# Refining a nanobody against a Coprobacter KTSC domain-containing protein

The target was a KTSC domain-containing protein from Coprobacter, or possibly one domain of it: MKNIKTYETRHGNLSTVVQVGNRNVRIRFISKDNVHGYYATTDVDLQRAIESDSGYGRKFYLLEETCSCDEKEIELKPIPYIKTWQNAKELLRKKPYSVPEYELSSPERIEKSAKKNGIVFPLLKSNL

The starting binder was a nanobody (VHH) of 123 residues: EVQLVESGGGLVKPGGSLRLSCAASGRTSSIITMAWFRQAPGKEREFVSAILGRRITEYADSVKGRFTISRDNAKNSLYLQMNSLRAEDTAVYYCAASYEFGPMDVASTYDYWGQGTLVTVSS

Co-folded model of the target and the binder:
């Protein structure tokens, strides 16, 4: 799971370099008011590098962390009695799903349509 | 990959209100920025509003004070409340999303786009 971290600076469009492992990585804060600049990333290694930089706590600091673990865990209802793609199509064609035929034209489309309707066919895989 | 589907467009009289919705599905957990853009006939697509994370918002000057962007991460949805609508707000409105940080008011920042929903403001 990835956290989105947004860092703030009071130095506008600050450009600074942080060290990620053996590499120097430039980050560029973006500001609309030339005072408050923002930079956001989901890259854990970059987050650690920013938070370990000598400028952290002086020139920039963590403003917001959005935990991706709060991502809506769509609990797909398993439909284990469906054992063929044809039966999957027939199920999705009927109410309450009422999926149009063009969305049922391939295993990939069937699987996508099922997910959109909150279900999964554990005995079937589209191989992609 | 993320899929974006807009809804809520329609015909409304000047001074009226509409609320647009954008449902995101797929890999929604890594979306850093979401935005609304619009395109009127014969014009280039223009920035309307964006939200970074949960609370950091930007608005085009032409909509500031009339439009409010919001994001519901639990429902993977983006909203645009449009009040005091004017004829010049007539356009197809597009939802956009980015996994990468960049300038919020620039279309090239966004990798994923919806199909659009038409808003017509007319007497």
């Amino acid at each position: 799971m990835k956290n989105i971290k947004t860092y703030e600076t009071r130095h506008g469009n600050l450009s600074t370099v942080v060290q990620v492992g053996n590499r120097n990585v430039r980050i560029r804060f973006i500001s609309k008011d030339n005072v408050h600049g923002y930079y956001a990333t989901t890259d854990v290694d970059l987050q650690r590098a920013i938070e370990s930089d000598s400028g952290y706590g002086r020139k920039f600091y963590l403003l917001e962390e959005t935990c991706s673990c709060d991502e809506k865990e769509i609990e797909l209802k398993p439909i284990p009695y469906i054992k063929t793609w044809q039966n999957a199509k027939e199920l999705l064609r009927k109410k309450p799903y009422s999926v149009p035929e063009y969305e049922l034209s391939s295993p990939e489309r069937i699987e996508k349509s099922a997910k959109k309707n909150g279900i999964v066919f554990p005995l079937l895989k589209s191989n992609l | 990959e993320v899929q974006l589907v807009e809804s809520g467009g329609g015909l409304v009289k000047p001074g009226g209100s509409l609320r647009l919705s954008c449902a995101a599905s797929g890999r929604t957990s890594s979306i850093i920025t979401m935005a609304w853009f619009r395109q009127a006939p014969g014009k280039e697509r223009e920035f309307v509003s964006a939200i970074l994370g949960r609370r950091i918002t930007e608005y085009a000057d032409s909509v500031k004070g009339r439009f409010t962007i919001s994001r519901d991460n639990a429902k993977n949805s983006l909203y645009l409340q449009m009040n005091s609508l004017r004829a010049e707000d007539t356009a197809v409105y597009y939802c956009a999303a980015s996994y990468e940080f960049g300038p919020m008011d620039v279309a090239s920042t966004y990798d994923y786009w919806g199909q659009g929903t038409l808003v017509t403001v007319s007497s």

Residues are numbered sequentially along each chain, with no antibody numbering scheme. Every structure and binding outcome described here was computed, and none was measured.

The site lay mostly on the target's strands. Ile30, Tyr38, Tyr39 and Ala40 offered a largely nonpolar surface, with Ile4, Thr6, Thr41, Thr42 and Leu63 adding further uncharged side chains. Lys2 and Lys32 supplied positive charge from loops, while the stretch from Glu64 to Glu75 was rich in acidic residues.

In the starting model, the binder's CDR3 set Phe101 against the nonpolar surface and Pro103 against target Ile30, and its Asp105 formed a salt bridge with target Lys32. CDR2 reached target Thr6, Lys32, Tyr38, Leu63 and Glu64. CDR1 met target Ala40 to Thr42, Ser68 and Glu71.

## Y99V

The Y99V change in CDR3 was predicted to be harmless, with no real gain either. Neither tyrosine nor valine kept a consistent contact with the target, which may be why the ring was dispensable. The binder did shift its pose, and its Arg55 picked up a salt bridge with target Glu64, but to no net benefit. The starting design remained the current lead.

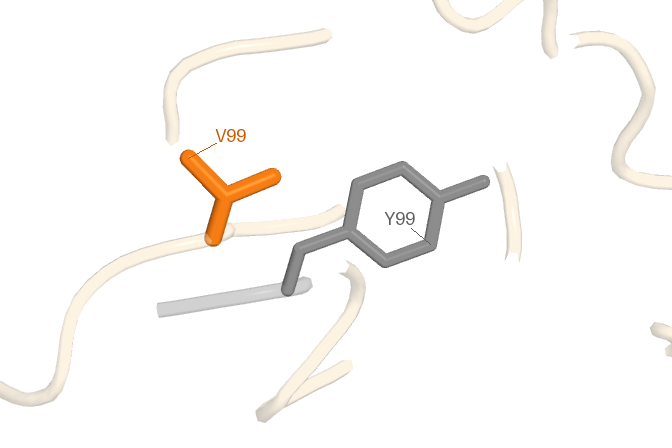
Y99V, with no target residue near enough to draw; close-ups show the old side chain in gray, the new one in orange and target residues in blue. Dashes in these pictures mark polar contacts in a single prediction; the text follows the consensus of the predictions, so the two can differ.

## F101I

The candidate carrying F101I in CDR3 was expected to be a far weaker binder. Phe101 had rested against target Ile30, Tyr38, Tyr39 and Ala40, and with isoleucine no reliable pose emerged. Isoleucine is hydrophobic too, but it is smaller and branches close to the backbone, so the patch probably needed the broad, flat face of a ring. The change was dropped.

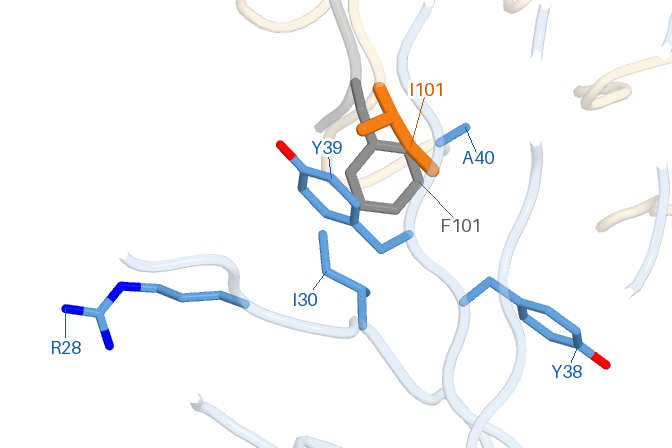
F101I, laid onto the earlier design's pose, with target Arg28, Ile30, Tyr38, Tyr39 and Ala40.

## I56A

With I56A in CDR2, the modelled interface neither improved nor deteriorated appreciably. Ile56 had touched target Thr6, Tyr38 and Leu63, whereas alanine reached only Tyr38. Its neighbours seem to have compensated: binder Leu52 settled against target Tyr38, and binder Arg55 hydrogen-bonded to target Leu63 and Glu64. In CDR1, Ile32 lost target Thr42, and Arg27 was no longer near target Lys2. The current lead kept its isoleucine.

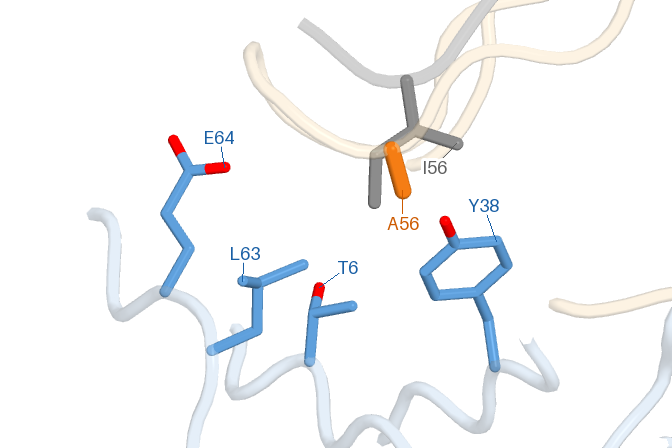
I56A beside target Thr6, Tyr38, Leu63 and Glu64.

## F101I and D105Q

Pairing F101I with D105Q, both in CDR3, was expected to hurt badly. This candidate gave up both the ring on the nonpolar patch and the negative charge facing target Lys32, and it could not be placed with confidence. Since F101I alone had already had that effect, the result said little about Asp105. Neither change was kept.

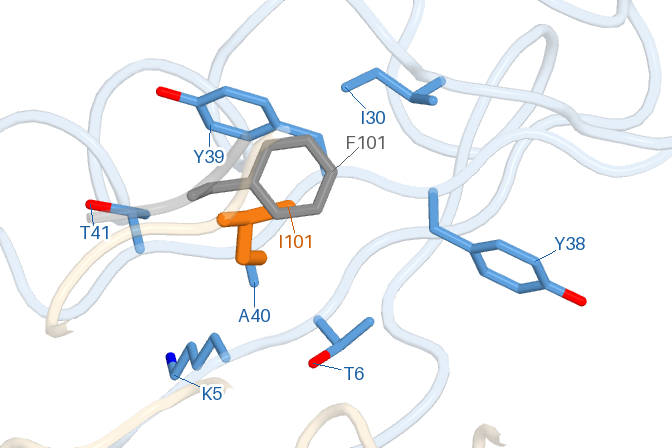
F101I, laid onto the earlier design's pose, among target residues including Thr6, Ile30, Tyr38, Tyr39 and Ala40.

## S29H

The modelled interface improved with S29H in CDR1. Serine had lain against target Ser68 and Glu71, while histidine only grazed Ser68, so the residue's own contacts did not explain the gain. However, binder Arg27 no longer sat close to target Lys2, and separating those positive charges may have relieved some repulsion. This candidate became the current lead.

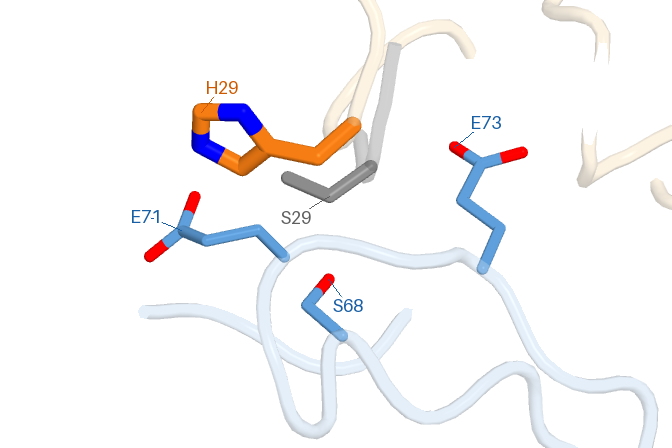
S29H with target Ser68, Glu71 and Glu73.

## I32W

Made on top of S29H, the CDR1 change I32W was predicted to be very harmful. Ile32 had fitted against target Ala40 and Thr42, and the tryptophan version had no convincing binding pose. Short target side chains like these let a binder approach closely, which probably left too little room for an indole. Ile32 stayed.

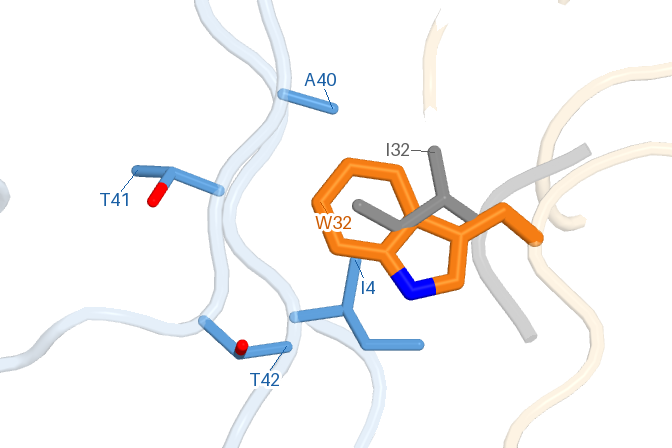
I32W near target Ile4, Ala40, Thr41 and Thr42.

## R54W

R54W, in CDR2, gave a candidate that was expected to be a weaker binder. Arg54 had made a backbone hydrogen bond to target Glu64 and leaned on target Thr66. Tryptophan stayed against Thr66 and hydrogen-bonded to it, but the Glu64 bond disappeared and the pose moved. Losing that bond, along with a positive charge beside an acidic stretch, plausibly outweighed the new interaction. The change was not carried forward.

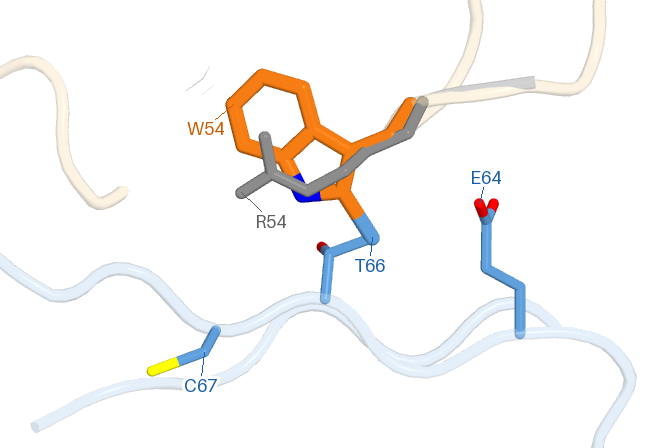
R54W, with the old binder laid onto the new pose, beside target Glu64, Thr66 and Cys67.

## F101V and D105Y

When F101V and D105Y were made together in CDR3, the modelled interface deteriorated sharply. No dependable pose remained. Valine could cover much less of the patch around target Tyr38 than phenylalanine, and tyrosine could not replace the salt bridge to target Lys32. This candidate alone could not apportion the damage, and the current lead was unchanged.

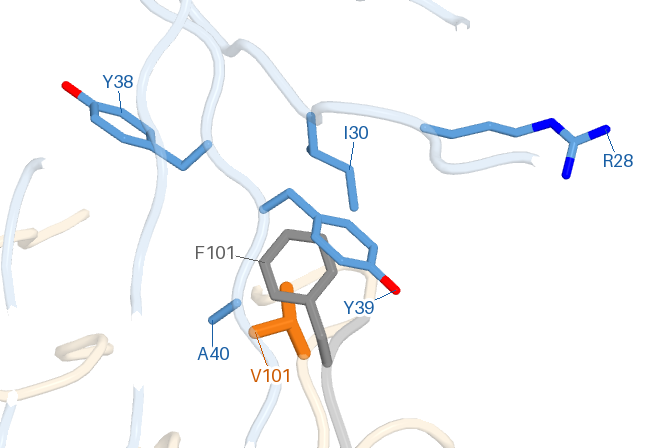
F101V, laid onto the earlier design's pose, with target Arg28, Ile30, Tyr38, Tyr39 and Ala40.

## F101V

On its own, F101V was also expected to hurt severely. Even with binder Asp105 intact, the contacts with target Ile30 and Tyr38 to Ala40 gave way to an uncertain placement. Valine was therefore enough to account for the preceding result, leaving the effect of D105Y unknown. Like isoleucine, it presumably lacked the ring's reach and shape, and it was discarded.

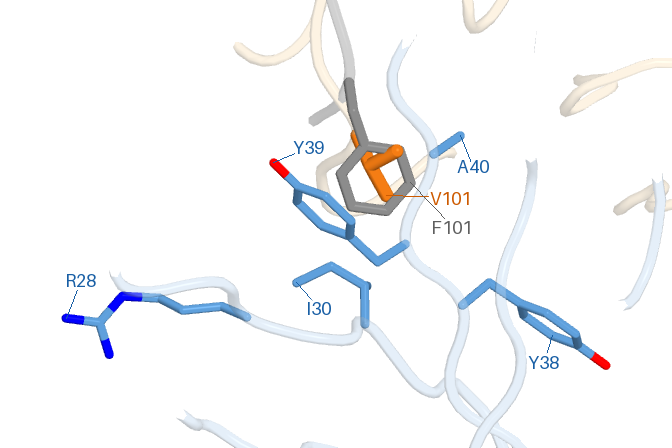
F101V alongside target Arg28, Ile30, Tyr38, Tyr39 and Ala40.

## T28H and R55H

The combination of T28H in CDR1 and R55H in CDR2 was predicted to be helpful. Thr28 had made no lasting contact, and His28 only brushed target Glu73. Arg55 had merely skimmed target Leu63 and Glu64, whereas His55 made a backbone hydrogen bond to Glu64 and both lay against and hydrogen-bonded to target Glu75. Binder Ser30 also gained a backbone hydrogen bond to target Glu73.

Histidine suits an acidic surface because its compact ring can pack while donating a hydrogen bond to a carboxylate. More of the visible difference was at position 55, but neither change was tried alone, so the credit belongs to the pair. Both joined S29H in the current lead.

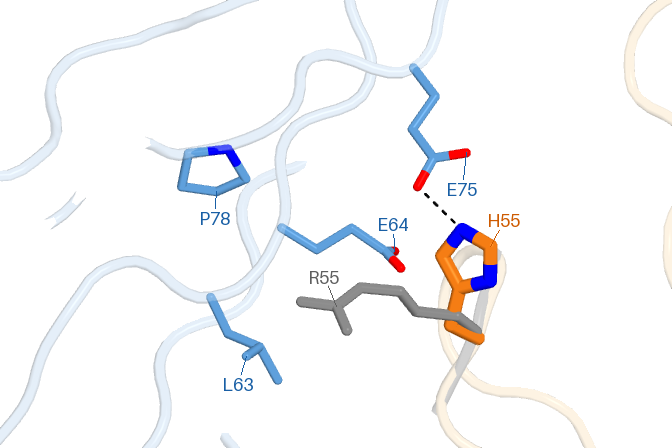
R55H with target Leu63, Glu64, Glu75 and Pro78.

## G53N

With G53N in CDR2, the nanobody was expected to be a stronger binder. Glycine, having no side chain, had made only glancing contact with target Glu64. Asparagine nestled against target Ile4 and Glu64 and hydrogen-bonded to target Thr6 and Thr66. It apparently filled an unused space with an amide, a good partner for threonine hydroxyls.

The surroundings tightened as well: binder His29 now met target Glu73, binder Arg54 met target Glu75, and binder His55 packed against target Glu64. G53N was added to the current lead.

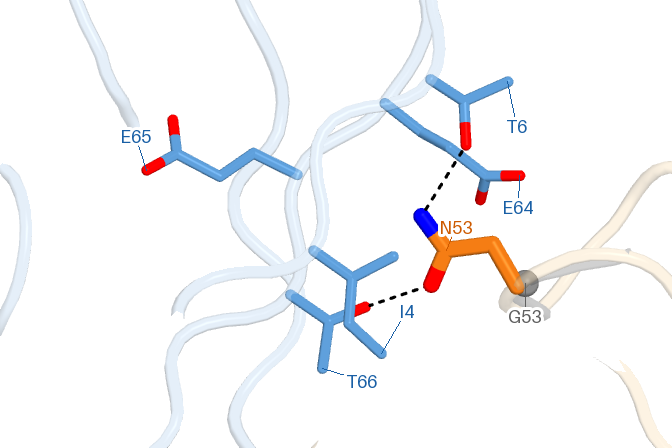
G53N among target Ile4, Thr6, Glu64, Glu65 and Thr66.

## F101L

F101L in CDR3 was predicted to be highly harmful. Where phenylalanine had covered target Ile30, Tyr38, Tyr39 and Ala40, leucine left the binder without a trustworthy pose, despite the gains in the other loops. Leucine branches farther from the backbone than isoleucine or valine, so branching alone was an unlikely explanation. All three lacked the size and flatness of the aromatic ring. Phe101 was retained.

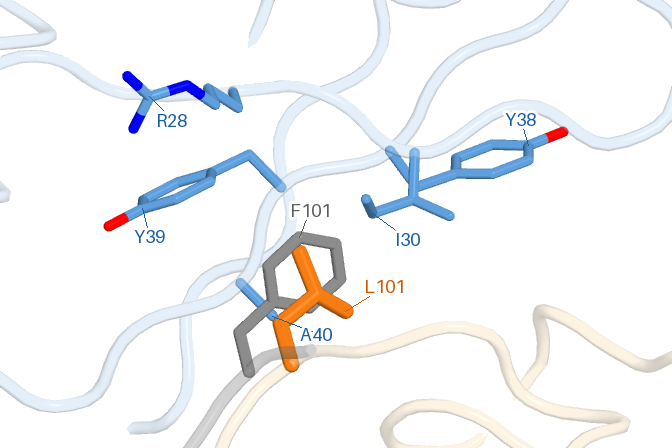
F101L beside target Arg28, Ile30, Tyr38, Tyr39 and Ala40.

## I32A

The modelled interface deteriorated greatly with I32A in CDR1. In the current lead, Ile32 lay across target Ala40, Thr41 and Thr42, and after trimming it to a methyl group the binder's position became uncertain. Taken with I32W, this suggested a close fit that alanine underfilled and tryptophan overfilled. The change was set aside.

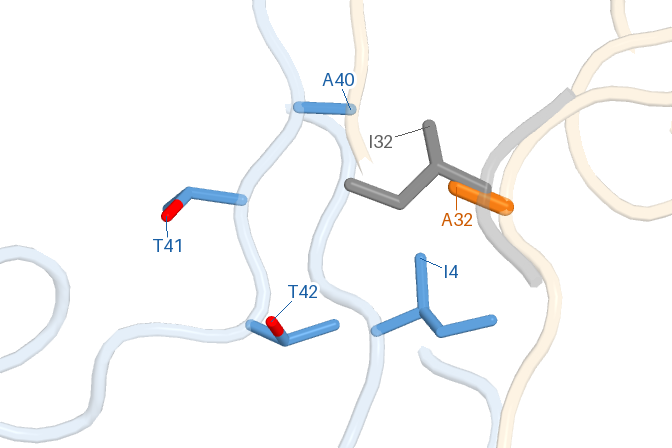
I32A, laid onto the earlier design's pose, with target Ile4, Ala40, Thr41 and Thr42.

## L52Y

The L52Y candidate, altered in CDR2, was expected to be a much weaker binder. Leu52 had been tucked against target Thr6 and Tyr38, and tyrosine yielded no well-defined complex. A longer, rigid side chain may have crowded this spot or buried its hydroxyl without a partner, though neither idea could be checked without a pose. The current lead kept Leu52.

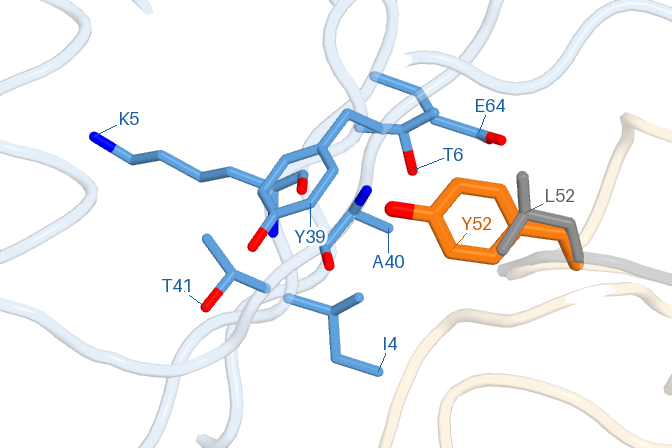
L52Y, laid onto the earlier design's pose, among target residues including Ile4, Thr6, Tyr39, Ala40 and Glu64.

## R54K and H55W

Together, the CDR2 changes R54K and H55W were expected to hurt a great deal. Arg54 had formed a salt bridge with target Glu73 and rested on target Glu75, and lysine formed salt bridges with both. Tryptophan at position 55 stayed against target Glu64 and hydrogen-bonded to it, but lacked histidine's hold on Glu75.

Elsewhere, binder Ser30 lost its hydrogen bonds to target Lys2 and Glu73, and binder His29 traded target Glu73 for Cys69. New contacts from binder Leu52 to target Ala40 and from binder Asn53 to target Glu64 did not compensate. Disturbing CDR1 may have cost more than the added charge pairing returned, but neither change could be blamed individually. Both were dropped.

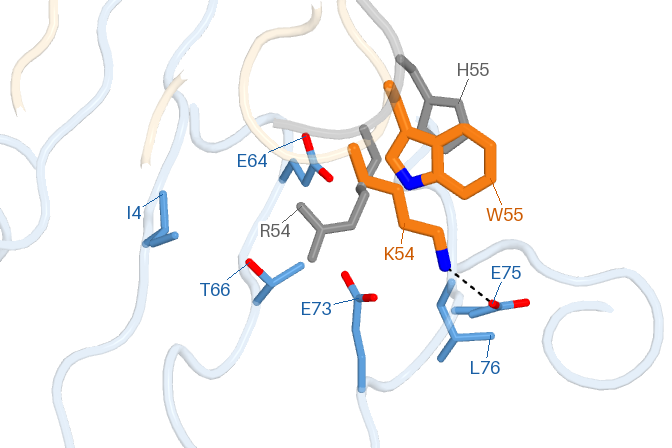
R54K and H55W with target Ile4, Glu64, Thr66, Glu73, Glu75 and Leu76.

## S30H and H55R

S30H in CDR1, combined with the reversion H55R in CDR2, was predicted to be very harmful. Ser30 had hydrogen-bonded to the backbone of target Lys2 and made a backbone hydrogen bond to target Glu73, whereas histidine simply leaned on Lys2. Arg55 lay against target Leu63 and Glu64, abandoning Glu75.

Binder Asn53 and Arg54 gained packing against target Thr66, but Asn53 lost its bond to target Thr6, and binder Leu52 left target Tyr38. The loss of hydrogen bonds across both loops was a likely cause, although the two changes could not be separated. The current lead stood.

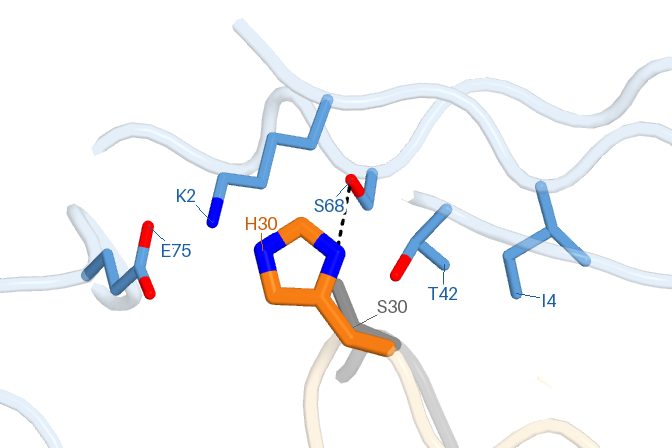
S30H, with the old binder laid onto the new pose, near target Lys2, Ile4, Thr42, Ser68 and Glu75.

## S30Y

With S30Y in CDR1, the modelled interface deteriorated. Like histidine, tyrosine rested against target Lys2 but kept neither of serine's hydrogen bonds, and binder His29 lost touch with target Glu73. A small residue here probably let the loop come close enough to form those bonds. The change was not kept.

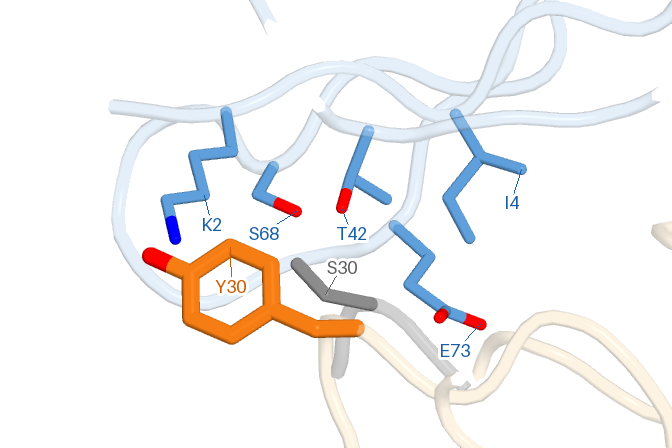
S30Y with target Lys2, Ile4, Thr42, Ser68 and Glu73.

## The design with T28H, S29H, G53N and R55H

The best design overall carried T28H, S29H, G53N and R55H. Its interface was predicted with confidence, and it was expected to be a far stronger binder than the starting nanobody.

Its sequence was: EVQLVESGGGLVKPGGSLRLSCAASGRHHSIITMAWFRQAPGKEREFVSAILNRHITEYADSVKGRFTISRDNAKNSLYLQMNSLRAEDTAVYYCAASYEFGPMDVASTYDYWGQGTLVTVSS

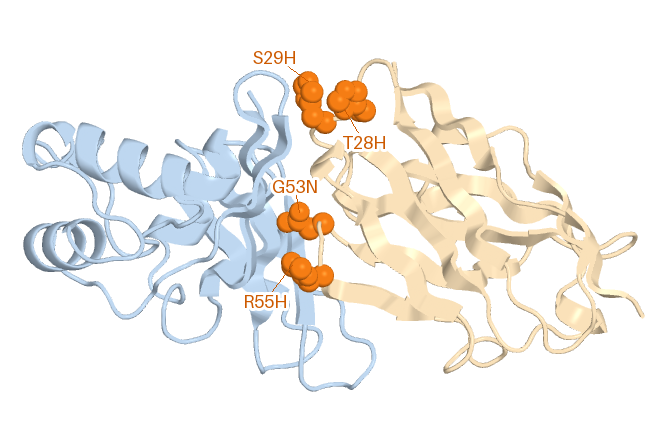
The whole final complex, with the target in pale blue, the binder in pale orange and the side chains that differ from the start as orange spheres.

## What this target wants from a binder

The predictions favored a closely fitted nonpolar core. Binder position 101 needed phenylalanine over target Ile30 and Tyr38 to Ala40, and no aliphatic replacement tried could stand in for it. Medium-sized aliphatic side chains suited position 32, against target Ala40 to Thr42, and position 52, against target Thr6 and Tyr38. Positions 56 and 99 tolerated smaller residues in the starting design. Binder Asp105 kept its salt bridge with target Lys32, though its importance was never isolated.

The predicted gains came from polar residues in CDR1 and CDR2, largely facing the target's acidic stretch. The models favored asparagine at binder position 53, bridging target Thr6 and Thr66, histidine at 29, and the histidine pair at 28 and 55, with His55 engaging target Glu64 and Glu75. They also favored keeping the small Ser30, bonded to target Lys2 and Glu73, and the positive Arg54 beside Glu73.

The changes to avoid, on these predictions, were shrinking binder positions 32 or 101, putting bulky aromatics at 30, 32, 52 or 54, and gaining a salt bridge or extra packing at the expense of the surrounding hydrogen bonds.